# Editing a minibinder against ESAT-6

The target is ESAT-6, a protein of the type VII secretion system (Wss), and the starting design is an 80-residue minibinder. All the complexes described here are models, and every binding outcome is a prediction drawn from them, not a measurement.

Target sequence: MSQIEQLKMQLHGLADQSRSGAGSLASFKQRFEQASQHVQALISGSATGADRDITTVLEAAGKSVEQAVQALQIAEAGCRSYANQI

Starting binder sequence: DDDDADVISDFASFIIRALKSLFIRVASLMKEALAKVSDEMDDDEAREIKEILDEVRDELVSQVKEALASFADDDDDDDD

Modelled complex:
């Protein structure tokens, strides 16, 4: 197997892993949304505002997950594009 | 450019940095959320909310560790 064929295989493997990781983390973003809804159901209308404070932090965590998902999607696309160019 | 191994390393490093950044940011955010629960809520309310937050944190940590392991080459942990 040539060095280029070997590199193409590695790039496609890394793209596959990136796609799989993006999918797993994307579904986990929903876990933060579900947790936020559960917290809201338990303590909605708290006199201290704890419900808003906790759900705001969970929303920020979800955005952080989304950013990692996007990075993995960029890596997948980059790996496949590079493999097709060589 | 003939640095083909550098290309794989560059992509892997980008992914690993993104996952480590996610881990650090979420760990900090979850710590903040747990602190707010402890400071602002009655013990009964706090217990159930802490369980939700701990479960979500543990699940994320597990998924991030698995992802990091899949992108780090198998030879980087041979010291362990």
């Amino acid at each position: 197997m040539s060095q280029i064929e070997q590199l193409k295989m590695q790039l496609h493997g890394l793209a596959d892993q990136s796609r799989s990781g993006a999918g797993s983390l994307a579904s986990f973003k929903q876990r933060f949304e579900q947790a936020s809804q559960h917290v809201q159901a338990l303590i909605s209308g708290s006199a201290t505002g704890a419900d808003r404070d906790i759900t705001t932090v969970l929303e920020a965590a979800g955005k952080s997950v989304e950013q990692a998902v996007q990075a993995l999607q960029i890596a997948e696309a980059g790996c496949r594009s590079y493999a097709n160019q060589i | 450019d003939d640095d083909d191994a550098d290309v794989i390393s560059d992509f892997a490093s980008f992914i690993i940095r993104a996952l480590k950044s996610l881990f650090i940011r979420v760990a900090s955010l979850m710590k903040e959320a747990l602190a707010k629960v402890s400071d602002e809520m009655d013990d009964d309310e706090a217990r159930e909310i802490k369980e939700i937050l701990d479960e979500v944190r543990d699940e994320l940590v597990s998924q991030v560790k698995e992802a990091l392991a899949s992108f780090a080459d198998d030879d980087d942990d041979d010291d362990d």

The binder lays two helices along a largely helical, hydrophobic face of the target. In its first helix, Ile8, Phe11 and Ile15 rest among target residues that include Leu7, Leu11, Leu14 and Leu72. Further along, binder Leu22 meets target Leu25 and Val65, and binder Leu29 meets target Val57. The second helix runs back past target Leu42, Val39, Phe32 and Phe28, and binder Glu59 forms a salt bridge with target Arg31.

Each candidate carries one edit to the binder and is compared with the template, meaning the best design so far. The starting design is the first template.

## 1. Phe11Ile

With Phe11Ile, the binder is predicted to bind the target about as well as before. In the first helix, the Phe11 ring lies against target Leu11, Gly78 and Cys79. Isoleucine keeps Cys79 and exchanges the others for target Leu14, which also gains binder Ile8 as a partner while losing Ile15. A smaller hydrophobic side chain apparently serves here through local repacking. The template keeps Phe11.

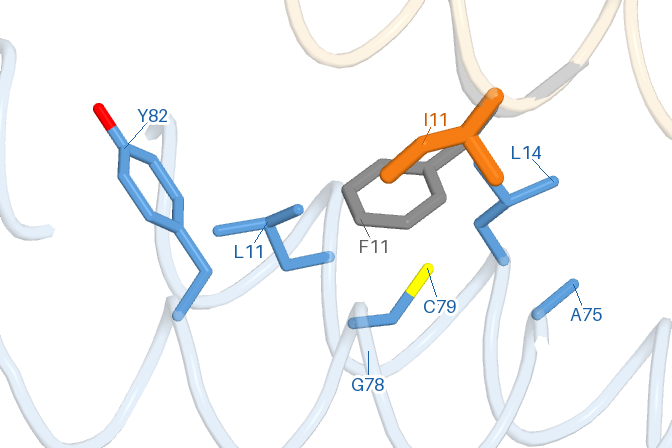
Phe11Ile near target Leu11, Leu14, Gly78 and Cys79, with the old side chain gray, the new one orange and target residues blue. Only one of the repeated predictions is pictured each time, with dashes for its possible hydrogen bonds; some don't hold up in repeat predictions, and the text doesn't count them.

## 2. Asp4Gln

Following Asp4Gln, the modeled complex is about equally stable. Near the start of the first helix, aspartate and glutamine both lean on target Leu7. A leucine offers no partner for a charge, which may be why removing one matters so little. The edit is not kept.

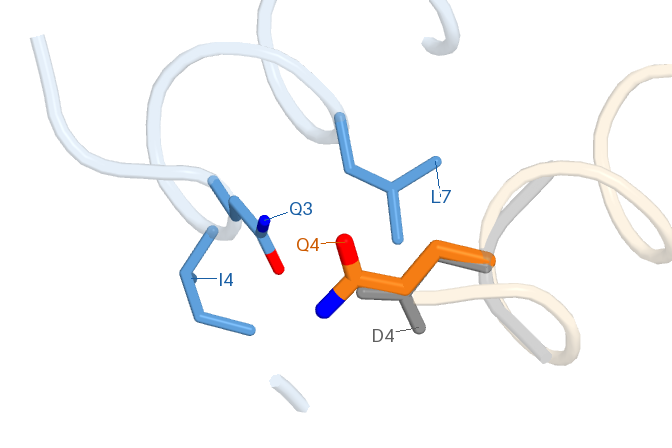
Asp4Gln beside target Gln3, Ile4 and Leu7.

## 3. Glu55Gln

If Glu55Gln is made, predicted binding is comparable. This second-helix residue only grazes target Arg31, in either form. An acid near an arginine can be valuable, but this loose pairing seems to contribute little. Glu55 stays.

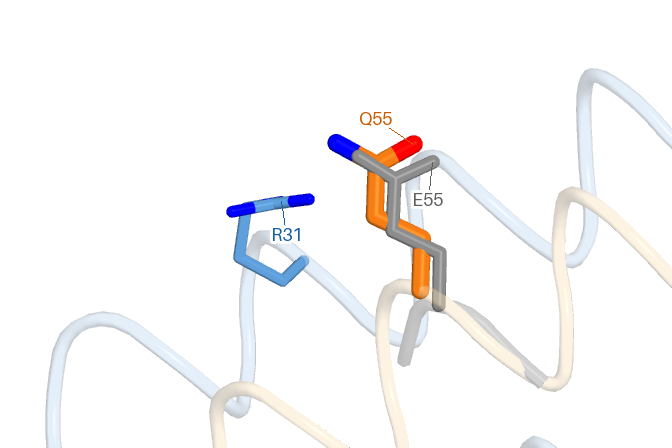
Glu55Gln beside target Arg31.

## 4. Leu53Tyr

Leu53Tyr weakens the computed affinity for the target. Leu53, in the second helix, sits against target Leu58, and tyrosine keeps that contact while also reaching target Val39. Elsewhere, binder Glu45 parts from target Ile43 and binder Leu60 from target Phe32, although binder Glu40 also moves away from the like charge of target Asp53.

The bulky ring and its hydroxyl may fit poorly in this nonpolar spot, so a wider reach need not mean a better fit. The template keeps Leu53.

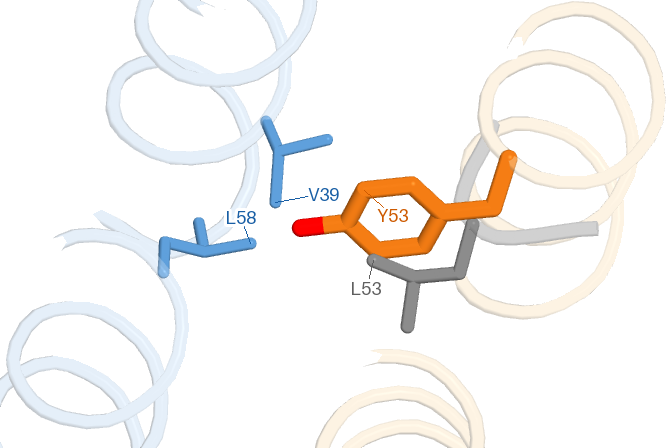
Leu53Tyr with target Val39 and Leu58.

## 5. Asp4Gly

The Asp4Gly variant's predicted affinity is much the same as the template's. Without a side chain, the position barely reaches target Leu7, and a distant backbone hydrogen bond between binder Ser70 and target Gln17 disappears. Neither interaction seems essential. The template is unchanged.

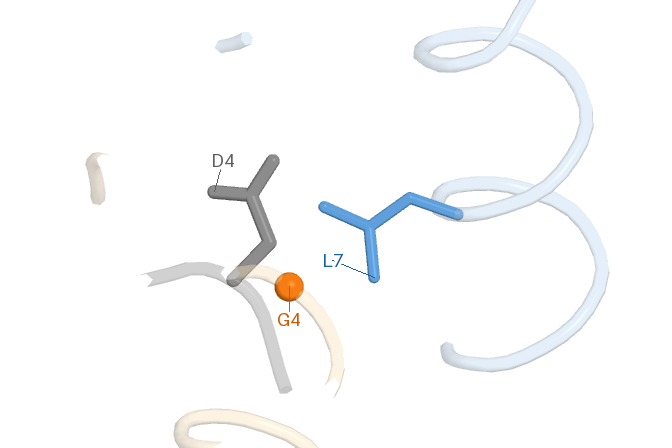
Asp4Gly next to target Leu7.

## 6. Glu48Gln

The modeled grip of the Glu48Gln variant neither tightens nor loosens appreciably. Both side chains lie against target Leu42 from the second helix. They have nearly the same shape, which suggests that this contact depends on their carbon atoms more than on charge. Glu48 remains.

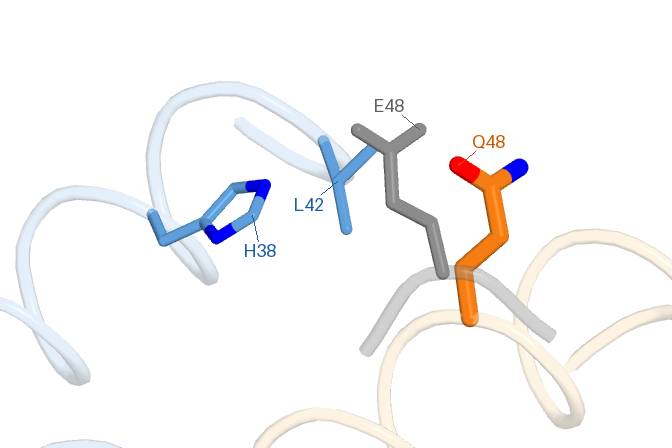
Glu48Gln beside target His38 and Leu42.

## 7. Glu45Lys

With Glu45Lys, the binder is expected to bind much as before. Glu45, early in the second helix, rests on target Ile43, whereas lysine only brushes target Leu42. Binder Ile52 gains target Val39, while binder Leu60 and Gln63 lose target Phe32 and Phe28, respectively. The charge reversal is probably tolerated because neither residue has a charged partner on the target. It is not carried forward.

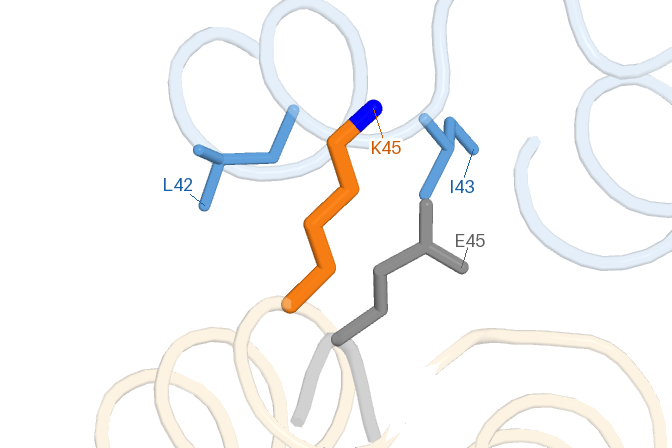
Glu45Lys near target Leu42 and Ile43.

## 8. Leu19Lys

Following Leu19Lys, the complex is predicted to be far less stable. Leu19, midway along the first helix, lightly touches target Leu25 and Leu72, and lysine settles more firmly against Leu72. Binder Lys36 gains target Ile54, but the second helix loses contacts with target Ile43, Phe32 and Gln17.

A plausible cost is placing a positive charge among leucines, where it gives up water without finding an acid to pair with. The template keeps Leu19.

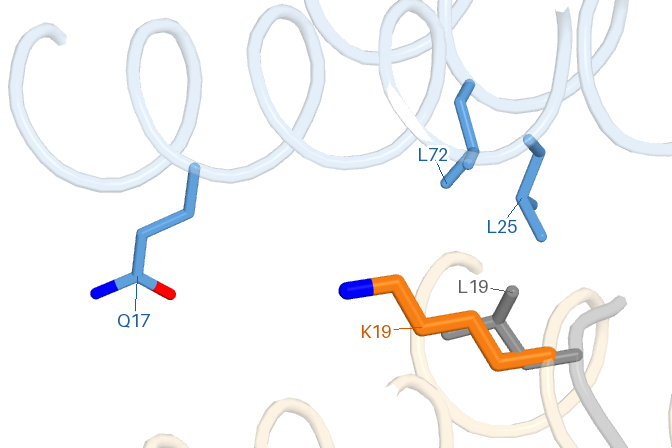
Leu19Lys among target Gln17, Leu25 and Leu72.

## 9. Leu19His

If Leu19His is made, predicted binding is better. Histidine rests against target Leu72, which leucine only skimmed. Binder Ile8 gains target Leu14 and binder Gln63 gains target Ser24, while binder Val37, Ile49 and Leu60 lose target Ile54, Leu42 and Phe32, respectively.

Lysine also reached Leu72, so that contact alone cannot explain the gain. Histidine's flat, usually uncharged ring may fill the space without the cost of burying a charge. This candidate becomes the template.

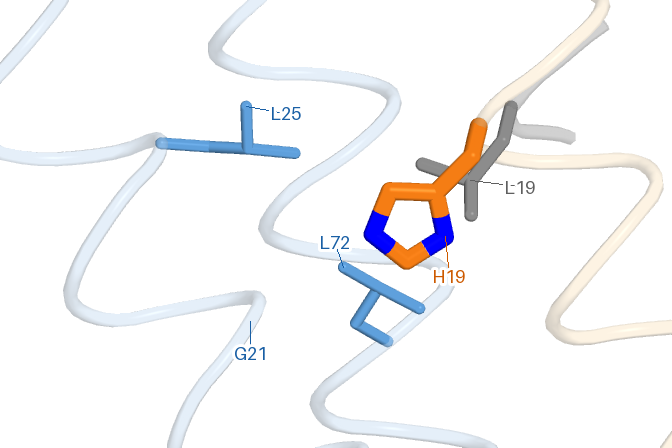
Leu19His among target Gly21, Leu25 and Leu72.

## 10. Asp4Glu

Asp4Glu leaves the computed affinity essentially as it is. In the current template, Asp4 both touches target Leu7 and forms a hydrogen bond with target Tyr82. The longer glutamate keeps only the Leu7 contact. A hydrogen bond at the edge of an interface competes with water, which may explain why this one is dispensable. Asp4 stays.

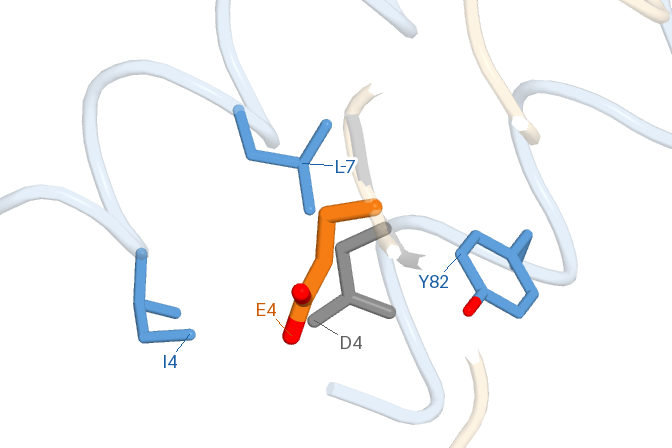
Asp4Glu with target Ile4, Leu7 and Tyr82.

## 11. His19Val

The His19Val variant's predicted affinity is far lower than the template's. Valine still meets target Leu72. Binder Met30 loses target Phe32 and Leu58, and binder Glu45 loses target Ile43, while contacts form with target Ile54, Leu42 and Phe28.

These exchanges do not clearly account for so large a drop. Valine is short and branches close to the backbone, so it may fill the space poorly and support the helix less well. Being hydrophobic is evidently not enough here, and the template keeps His19.

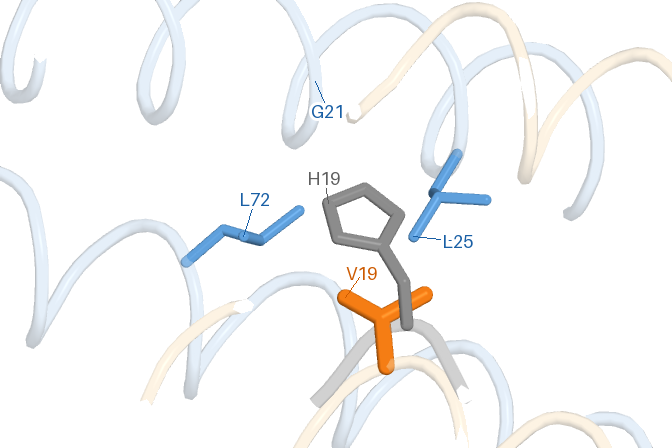
His19Val among target Gly21, Leu25 and Leu72.

## 12. Glu59Asp

The grip of the Glu59Asp variant is predicted to tighten. In the second helix, Glu59 lies against target Phe28 and forms a salt bridge with target Arg31. Aspartate preserves both interactions and also nestles against the arginine. Binder Glu55 gives up a salt bridge that it makes to Arg31 in the template, and binder Glu48 gains a hydrogen bond to target His38.

The shorter acid may hold Arg31 more snugly, with less flexibility to lose on binding. This candidate becomes the template, carrying His19 and Asp59.

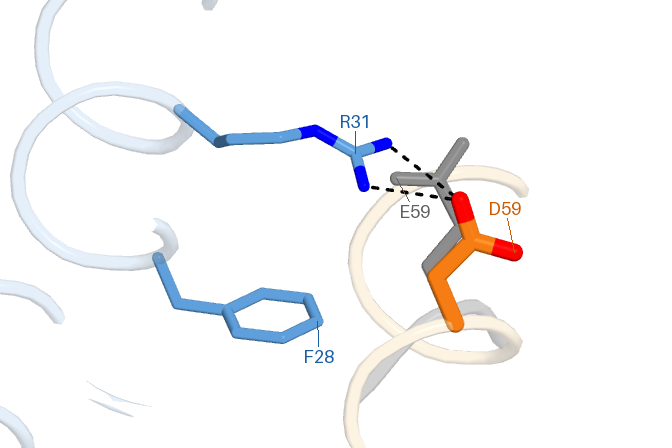
Glu59Asp with target Phe28 and Arg31.

## 13. Val56Ile

With Val56Ile, the binder is expected to bind about as avidly as before. Val56, in the second helix, touches target Phe32, and the larger isoleucine also reaches target Phe28 and Arg31. Other parts of the binder gain contacts with target Phe32, Ile54 and Ala50 but lose contacts with Leu58, Ile43 and Ala35. The extra carbon seems to redistribute packing without improving it. Val56 remains.

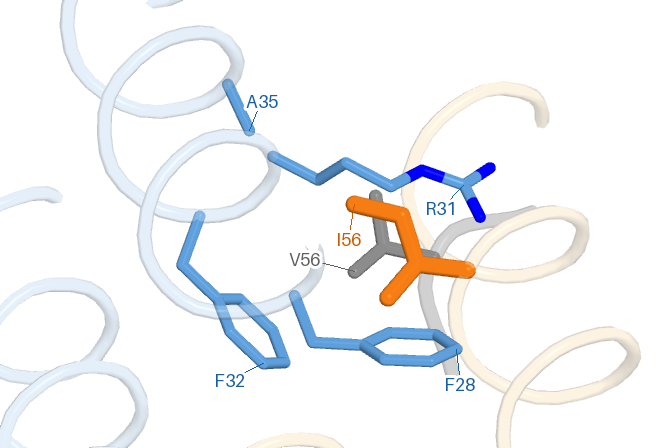
Val56Ile among target Phe28, Arg31, Phe32 and Ala35.

## 14. Ala5Lys

Following Ala5Lys, the modeled complex is about as stable as before. Ala5, early in the first helix, has no lasting contact with the target, and lysine just grazes target Gln3 and Leu7. Elsewhere, binder Lys36 gains a salt bridge with target Asp53 and binder Ile49 regains target Leu42, while binder Ile8 loses target Gln10. A lysine at this edge can probably keep its charge in water. The edit is not kept.

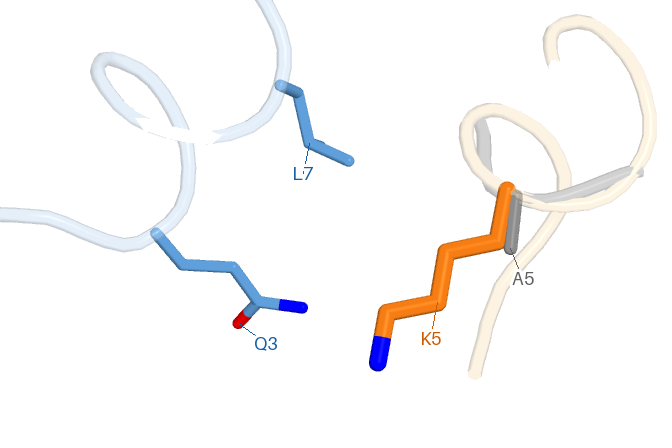
Ala5Lys near target Gln3 and Leu7.

## 15. Ala69Glu

If Ala69Glu is made, predicted binding is comparable. Neither side chain makes a steady contact with the target from this spot late in the second helix, so the added charge presumably faces solvent. The template keeps Ala69.

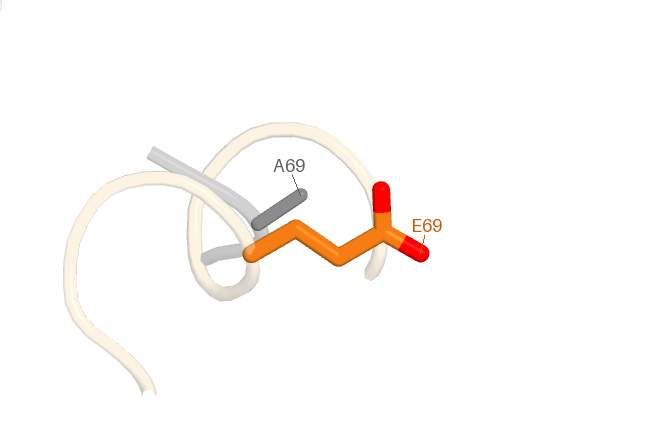
Ala69Glu, with no target residue close enough to be drawn.

## 16. Asp1Asn

Asp1Asn leaves the predicted affinity largely unchanged. At the binder's N-terminus, aspartate brushes target Gln3 and Leu7, and asparagine brushes only Leu7. Such glancing contacts appear to gain little from the charge. Asp1 stays.

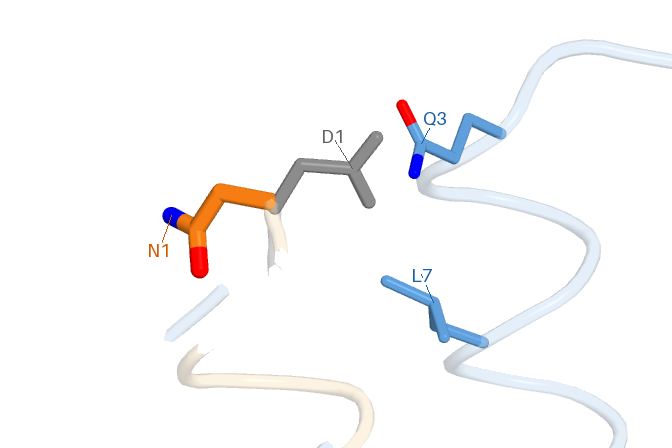
Asp1Asn near target Gln3 and Leu7.

## 17. Glu48Gln

Made in the current template, Glu48Gln gives about the same computed affinity. This time Glu48 has a hydrogen bond to target His38, which glutamine loses while staying against target Leu42. That bond therefore seems an unlikely source of the gain from Glu59Asp, even though it appeared with that edit. The template keeps Glu48.

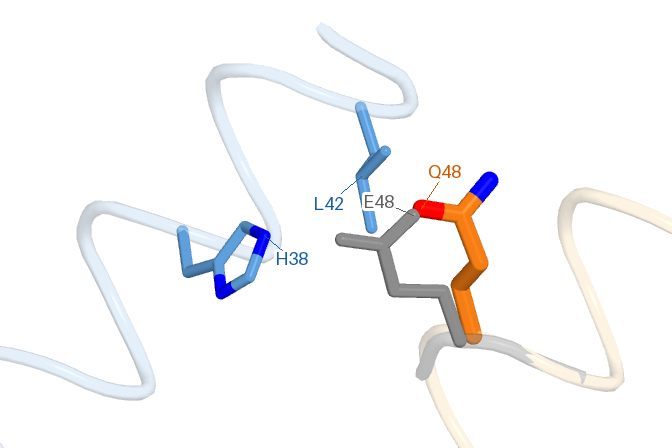
Glu48Gln with target His38 and Leu42.

## 18. Asp1Phe

The modeled grip of the Asp1Phe variant is about as tight as the template's. Phenylalanine lies against target Gln3, Ile4 and Leu7, where aspartate only skimmed Gln3 and Leu7. Chain ends tend to be mobile, so the cost of holding this ring in place may cancel the benefit of the added packing. The edit is not carried forward.

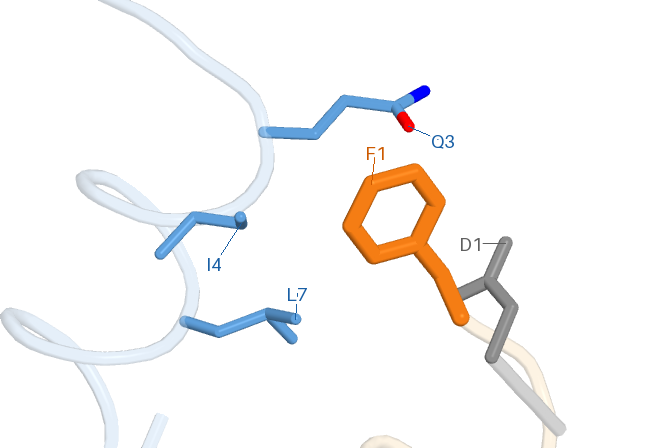
Asp1Phe beside target Gln3, Ile4 and Leu7.

## 19. Lys36Ile

With Lys36Ile, the binder is predicted to bind much as before. At the end of the first helix, Lys36 rests against target Asp53 and Ile54. Isoleucine keeps both and adds target Ala50, which binder Glu40 now touches too, while binder Ala33 loses target Val57. The lysine makes no salt bridge in this template, so its carbon chain may be what matters, and isoleucine can stand in for that. Lys36 remains.

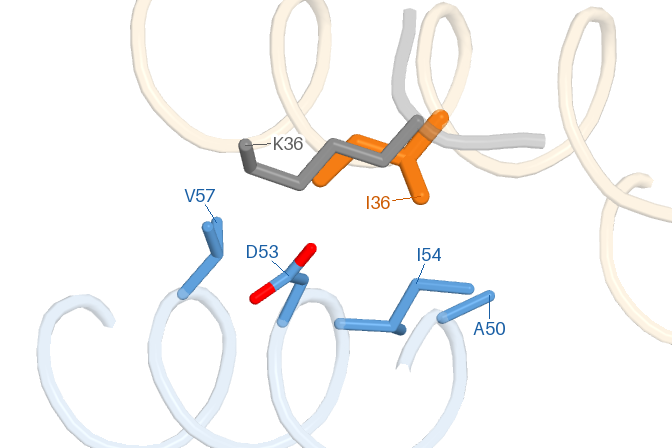
Lys36Ile among target Ala50, Asp53, Ile54 and Val57.

## The final design

The best design overall is the starting sequence with Leu19His and Glu59Asp. It is predicted to bind better than the start, and its interface is modeled with confidence.

Final binder sequence: DDDDADVISDFASFIIRAHKSLFIRVASLMKEALAKVSDEMDDDEAREIKEILDEVRDDLVSQVKEALASFADDDDDDDD

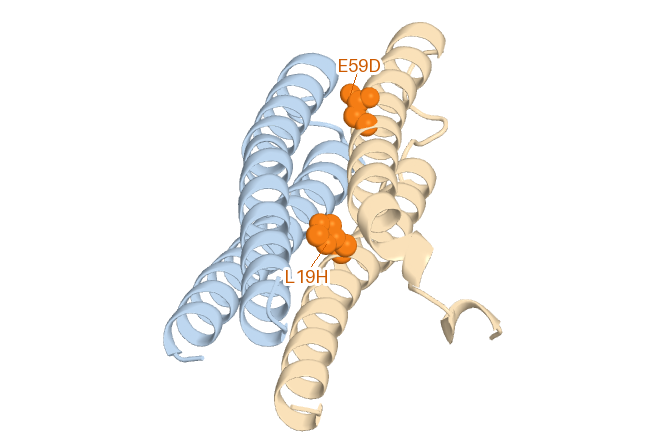
The whole final complex, with the target pale blue, the binder pale orange and the side chains changed by Leu19His and Glu59Asp as orange spheres.

## What this target wants from a binder

The predictions favor a long hydrophobic face spread over two helices. Binder Ile8, Phe11, Phe14, Ile15, Leu22, Leu29 and Met30 supply it in the first helix, and Ile49, Ile52, Leu53, Val56, Leu60 and Phe71 in the second. Most of these are never edited, so their importance is inferred from the models. Isoleucine is an acceptable substitute at binder positions 11 and 56, while position 53, against target Leu58, prefers leucine to the bulkier tyrosine.

The predicted gains come from fit at two sites. At binder position 19, beside target Leu72, histidine is favored over leucine, and both charged lysine and short, branched valine are best avoided. At binder position 59, the short acid aspartate is favored, paired with target Arg31 and lying against target Phe28.

Binder positions 1, 4, 5, 36, 45, 48, 55 and 69 tolerate the changes tried, including changes of charge, with no clear predicted benefit. The predictions give little reason to chase extra contacts at these edges, and favor preserving the hydrophobic face while matching size and chemistry at positions 19, 53 and 59.